Scientist: Which surface of MxaD, from Haloactinopolyspora alba, does this 74-residue minibinder cover?

Target: MPHAEATATIATDADTLWRVAGDFGSVGAWHPWLTSTSTDGAEPGARRTAIAADGSQQIEQLVHIDPANRYYRYTMESTPLPVADYVAEFRIDPIDGSSCVIRWTADFRATSGQEADAVDTVQSFLAAGVEELRQRHA

Starting binder: MSLLERFMYLLVKLFPIPKSQMVHAQRVLKRLIEEGPEELEREFEEAKRDPEKRERLRRYFEEAIREDEERERR

Computed backbone of the complex, before any changes:
Amino acid sequence: MPHAEATATIATDADTLWRVAGDFGSVGAWHPWLTSTSTDGAEPGARRTAIAADGSQQIEQLVHIDPANRYYRYTMESTPLPVADYVAEFRIDPIDGSSCVIRWTADFRATSGQEADAVDTVQSFLAAGVEELRQRHA
Amino acid sequence: MSLLERFMYLLVKLFPIPKSQMVHAQRVLKRLIEEGPEELEREFEEAKRDPEKRERLRRYFEEAIREDEERERR
């Protein structure tokens, strides 16, 4: 089963980063592939709709959130990407009072005969978001 | 971060890319990386500083992405 992962050390404390990036409904405020996000809640079962530059939609459902340990897990309900059975986790772990580690992972199945392209696209999506957060706190 | 990931990040920061075109943009970048990653790096760095070079790069990617889309449909 394909797995994608992006990680980086971020030059801010874990709680500060979590307030920005741990909000399920705010991914479109920082992720460079997205222009906006809307959500119908913040609890498991809530959906977020992420909008890209062309107006295309990606709908994701929150399945677990643990603010104390600074991670959440979600699934993909609808996406223009060639993936299915997509499960992702977004996690921030503290290092010290001025730095933390972000880890964004996804496990999925490719829906086309070009699995390598699907893996590369998911990998690039996760990496772009992590790099943007790293750059904003550099 | 891989070269593909790095150039995809740089591309999206310079130019909005529709989500439906991301697969095609990455195929174009994969080819350019194989042809010469140092030249590609120089093109992106110049585009950051020079609006005329940025516009040429934008048009290049628009056309290359469109060609990749058309090839896939055939």

Colleague: It covers a target helix with acidic residues at both ends, D117 and D120 at one and E131 and E132 at the other, plus nearby loops and strands bearing P32, W33, A52 and P80. The binder meets these with its first two helices and the loop between them. All structures and binding outcomes here are predictions, with nothing measured.

Scientist: Call the best design so far the parent. Does the binder mutation L4R outperform the starting parent?

Colleague: No, it is predicted to underperform. L4, in helix 1, rests against target D120. Arginine adds a salt bridge there and a hydrogen bond to target S124, but binder Q26 loses its hydrogen bonds to target D117 and T121. The new polar contacts may not repay that disturbance.

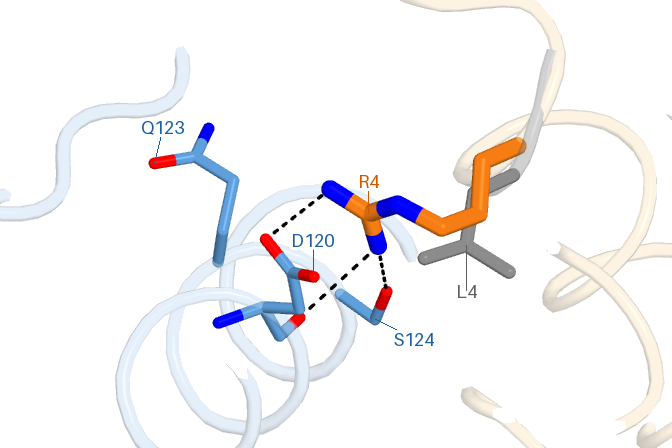
L4R beside target D120, Q123 and S124, with the old side chain gray, the new one orange and target residues blue. Here and below, any dashes link polar atoms that lie close in one sampled model; the discussion ignores those that don't recur across predictions.

Scientist: If the parent acquires M1L, which way does binding move?

Colleague: Downward, in the prediction. The binder's first residue touches target E131, and leucine also reaches A127. Binder Q26 loses its packing against target T121 and gains a bond to S124, a trade that doesn't clearly explain the decline.

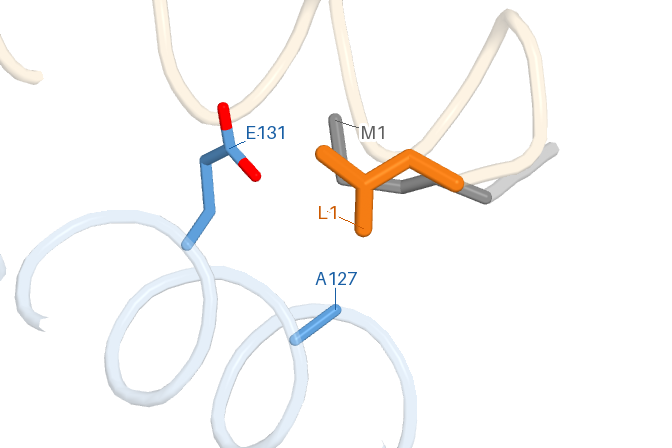
M1L with target A127 and E131.

Scientist: Should I expect P18Q to boost binding?

Colleague: No, expect a large decline. Both side chains contact target D54 from the binder's connecting loop. Proline restricts the backbone, so it may hold a loop shape that glutamine cannot.

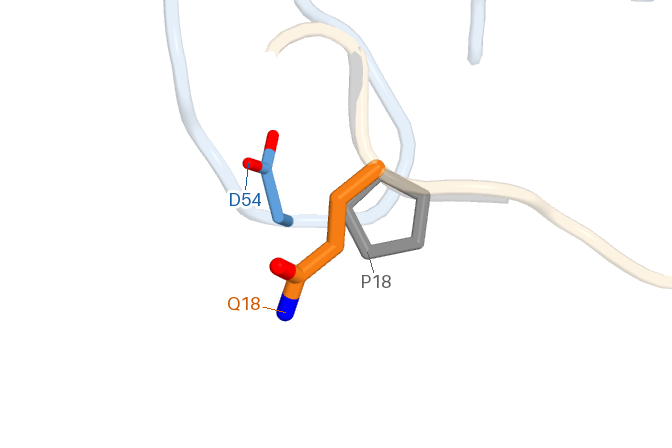
P18Q next to target D54.

Scientist: How would binding shift with E5M?

Colleague: It is predicted to weaken sharply. E5, in helix 1, hydrogen-bonds to target Q123 and lies against A127. Methionine lacks the carboxylate for that bond, a plausible cause, but the variant cannot be placed reliably on the target.

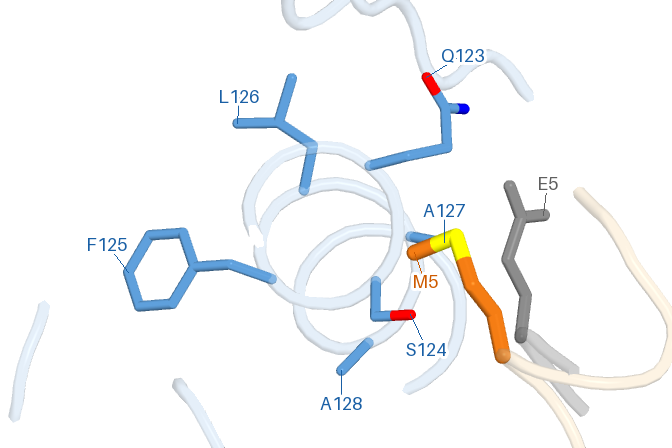
E5M laid onto the parent's pose, near target Q123, S124 and A127.

Scientist: Does Q26N outperform the parent?

Colleague: Yes, it is predicted to bind better and becomes the parent. From helix 2, glutamine hydrogen-bonds to target D117 and T121. The shorter asparagine bonds to S124 instead, while binder R27 settles against target D117. Glutamine also reaches S124 in some losing variants, so the benefit may lie in making that bond with a more compact side chain.

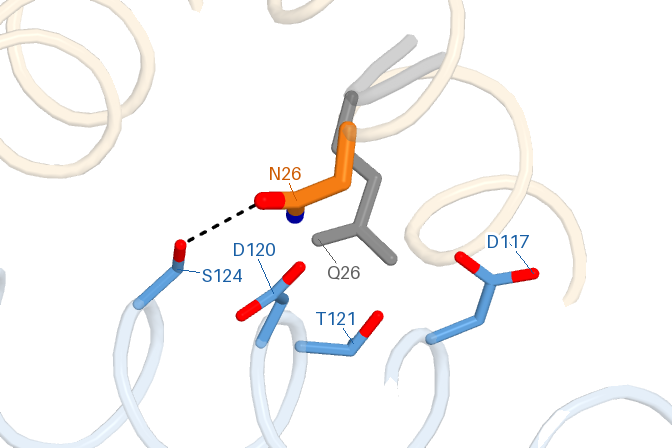
Q26N among target D117, D120, T121 and S124.

Scientist: Suppose this parent acquires V12L. Where does binding go?

Colleague: Probably nowhere; the prediction stays about flat, and valine stays. V12, in helix 1, touches target P32 and W33, whereas leucine keeps only W33. Gains elsewhere, including a backbone hydrogen bond between binder I17 and target W33, may compensate.

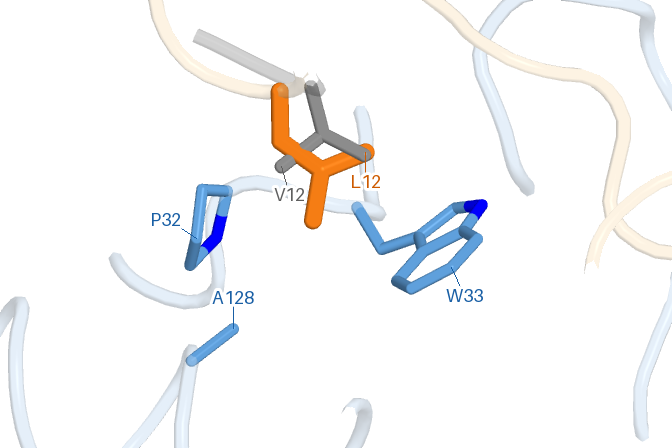
V12L with target P32, W33 and A128.

Scientist: Is a boost likely from R27Q?

Colleague: No, expect a steep decline. R27, in helix 2, both presses against target D117 and forms a salt bridge with it. Glutamine offers only a hydrogen bond, so the cost could come from lost packing, lost charge or both.

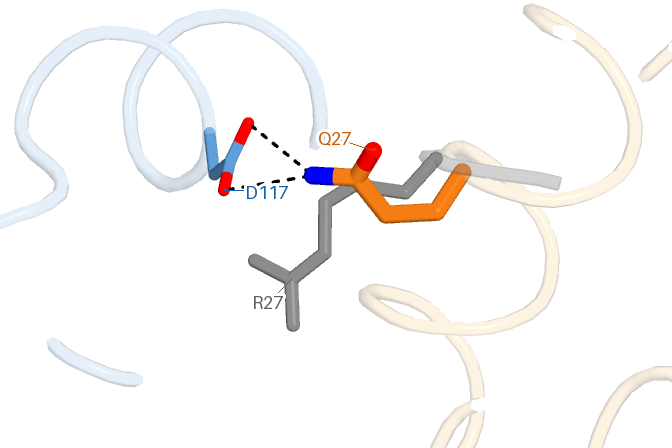
R27Q facing target D117.

Scientist: What happens to binding if the binder takes on L4Y?

Colleague: It weakens greatly in the model. Tyrosine keeps the contact with target D120 and hydrogen-bonds to S124, but binder M8 comes away from target W33. As with arginine, a larger side chain here seems to gain a bond at a neighbour's expense.

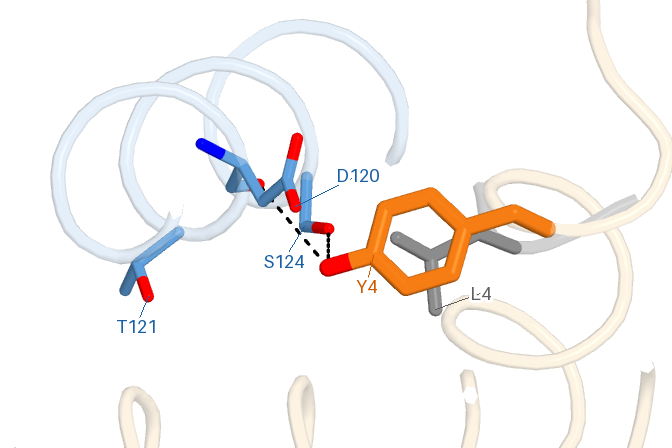
L4Y beside target D120, T121 and S124.

Scientist: Does the V12A variant bind better than the parent?

Colleague: Yes, it is predicted to, and the mutation is carried forward with Q26N. Alanine still touches target P32 and W33. Binder I17 now reaches W33 too, and binder K19 gains packing against target Q58 and F125. A smaller side chain may let the surrounding residues seat more closely.

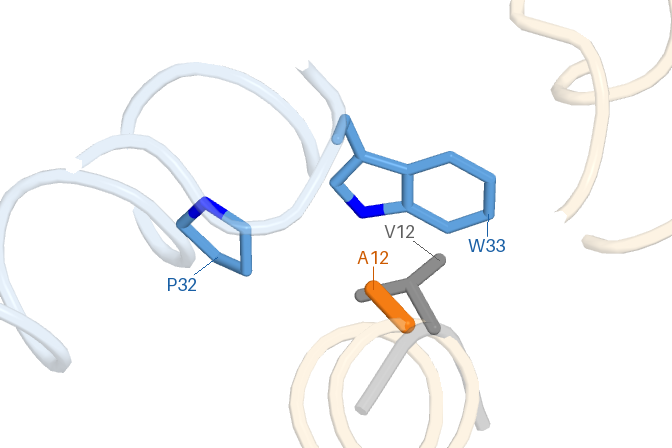
V12A against target P32 and W33.

Scientist: If that parent picks up L11R, which direction does binding take?

Colleague: Far downward, by prediction. L11, in helix 1, only grazes target W33, and the variant has no dependable pose, so contacts cannot explain this. Leucine may support the binder's own fold in a way a charged residue cannot.

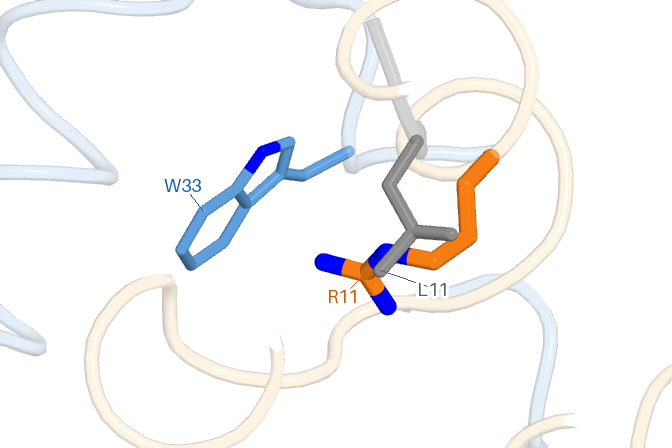
L11R near target W33.

Scientist: Should I expect a boost from L11P?

Colleague: No, expect a large drop. Again the placement is too uncertain to say what becomes of the slight contact with target W33. Proline tends to break helices, and both trials remove a leucine that may stabilize the fold.

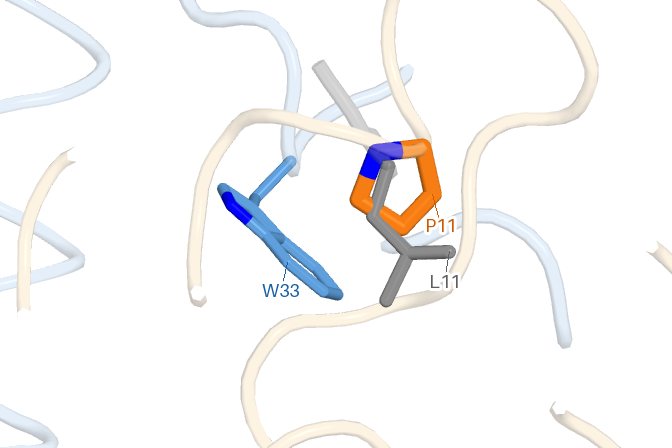
L11P laid onto the parent's pose, near target W33.

Scientist: How would P16W shift binding?

Colleague: It would likely weaken a great deal, according to the model. P16, in the connecting loop, just brushes target A53. Tryptophan lies instead against E131, E132 and Q135 on the target helix, and binder K19 loses its packing with target Q58. That relocation suggests an unfavourable change in how the loop sits.

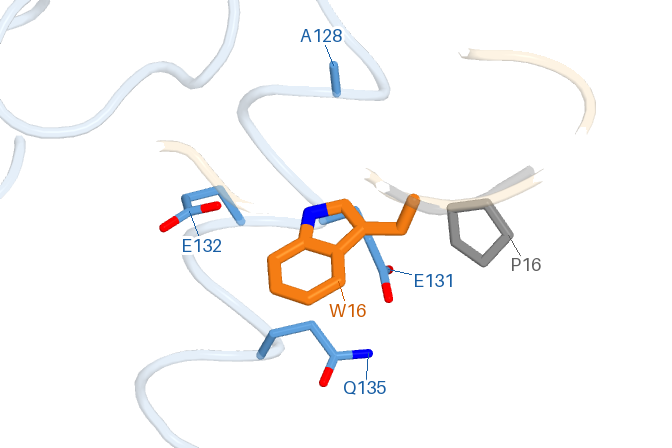
P16W with target E131, E132 and Q135, the old binder laid onto the new pose.

Scientist: Does M8I outperform the parent?

Colleague: No, its predicted binding is much poorer. Both residues contact target W33 and S124 from helix 1. Over in helix 2, however, V23 gains contacts while K19, N26 and R27 lose packing against target Q58, D120 and D117, respectively. Branched isoleucine may seat the helices differently than flexible methionine does.

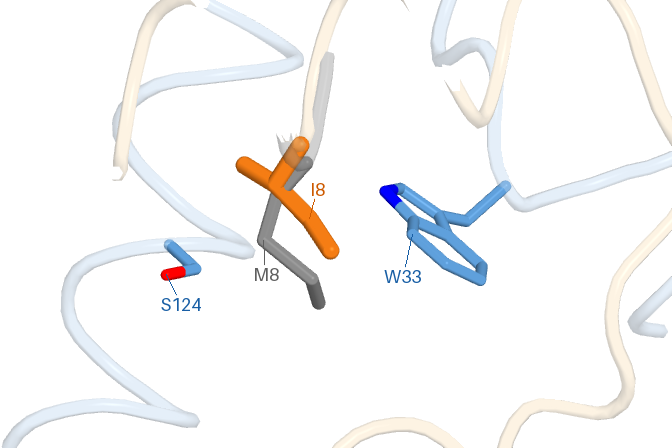
M8I with target W33 and S124.

Scientist: With A12F in the parent, which way would binding move?

Colleague: Steeply downward, the prediction says. Phenylalanine keeps target W33 but loses P32, and binder K19 loses its hydrogen bond to target Q58 and its contact with L81. The ring probably exceeds the room at a position that tolerates valine or leucine and prefers alanine.

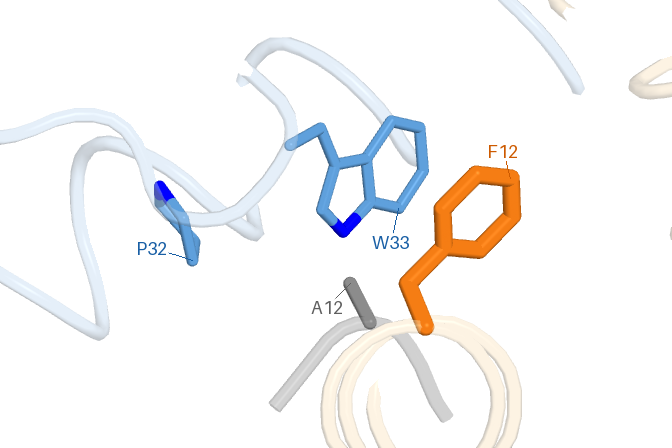
A12F beside target P32 and W33.

Scientist: Would you expect K13Q to boost binding?

Colleague: No, I'd expect a major decline. K13, in helix 1, forms a salt bridge with target E132, which glutamine reduces to a neutral hydrogen bond. No other contact changes, which points to the charge as important.

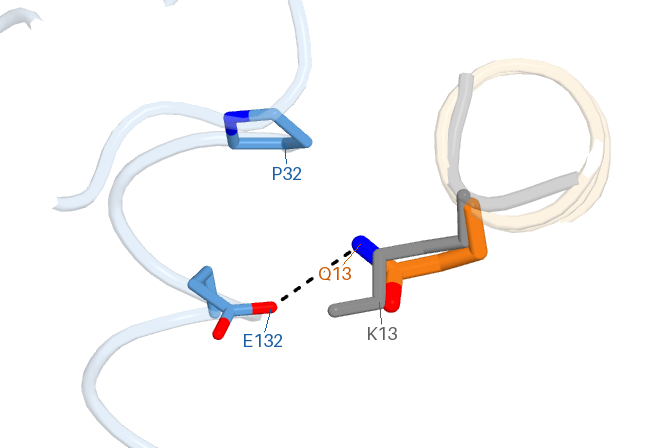
K13Q with target P32 and E132.

Scientist: How does binding respond if the binder takes on K19L?

Colleague: It is predicted to strengthen, and this variant becomes the parent. K19, in helix 2, hydrogen-bonds to target Q58 but lies among nonpolar P80, L81 and F125. Leucine gives up Q58 and L81, keeps P80 and F125, and adds L34, A52, Q57 and a backbone hydrogen bond to S56. This largely hydrophobic pocket probably suits a side chain with no charge to bury.

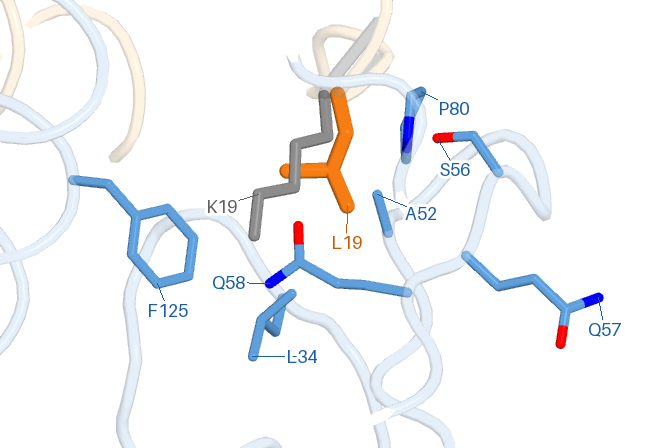
K19L among target L34, A52, S56, Q57, Q58, P80 and F125.

Scientist: Does R27L outperform that parent?

Colleague: No, they are predicted to perform alike, so arginine stays. Leucine loses the salt bridge but still rests against target D117, while binder V23 slips off that residue. Glutamine loses the packing as well and fares far worse, so packing may matter more than charge here, though the two trials have different parents.

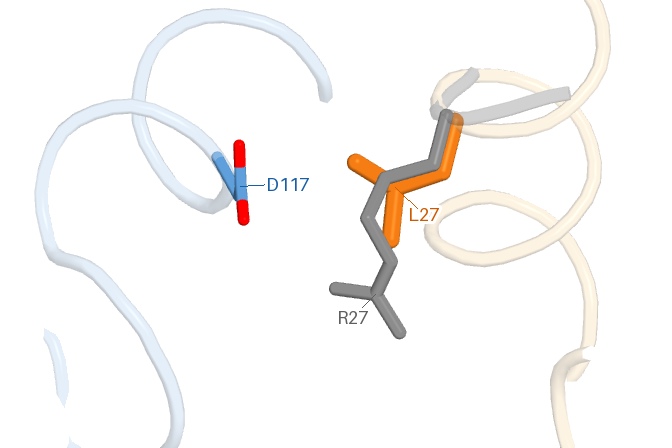
R27L facing target D117.

Scientist: Which design comes out best overall?

Colleague: The one carrying V12A/K19L/Q26N, which is predicted to bind far better than the start, with a confidently modelled interface.

Final binder: MSLLERFMYLLAKLFPIPLSQMVHANRVLKRLIEEGPEELEREFEEAKRDPEKRERLRRYFEEAIREDEERERR

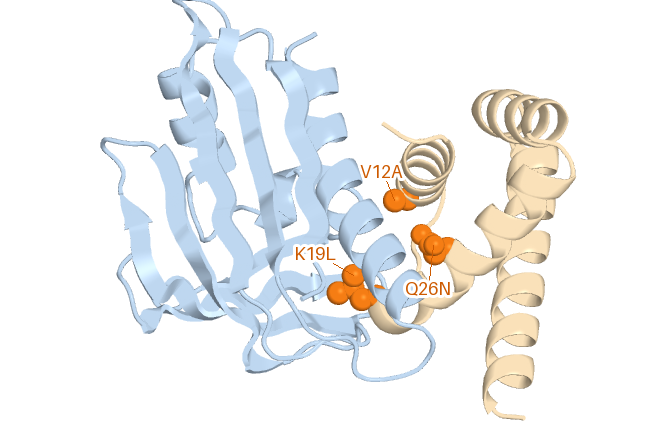
The final complex, with the target pale blue, the binder pale orange and the V12A/K19L/Q26N side chains as orange spheres.

Scientist: So what does this target want from a binder?

Colleague: The predictions favor a closely fitted nonpolar centre. Binder M8, a small A12, I17 and M22 gather around target W33, and binder L19 fills the pocket by target P80 and F125. Around that centre they favor specific polar partners: a short amide at binder position 26 for target S124, binder E5 for target Q123, and a positive charge at binder position 13 for target E132. Position 27 seems to need a side chain that packs against target D117. Binder Y9 and K30 also engage the acidic ends of the target helix, though no trial tests them.

The predictions argue against large polar residues at binder position 4, isoleucine at 8 and an aromatic ring at 12. They also favor keeping M1, L11 and the loop prolines P16 and P18, whose modest contacts understate the computed cost of the replacements tried.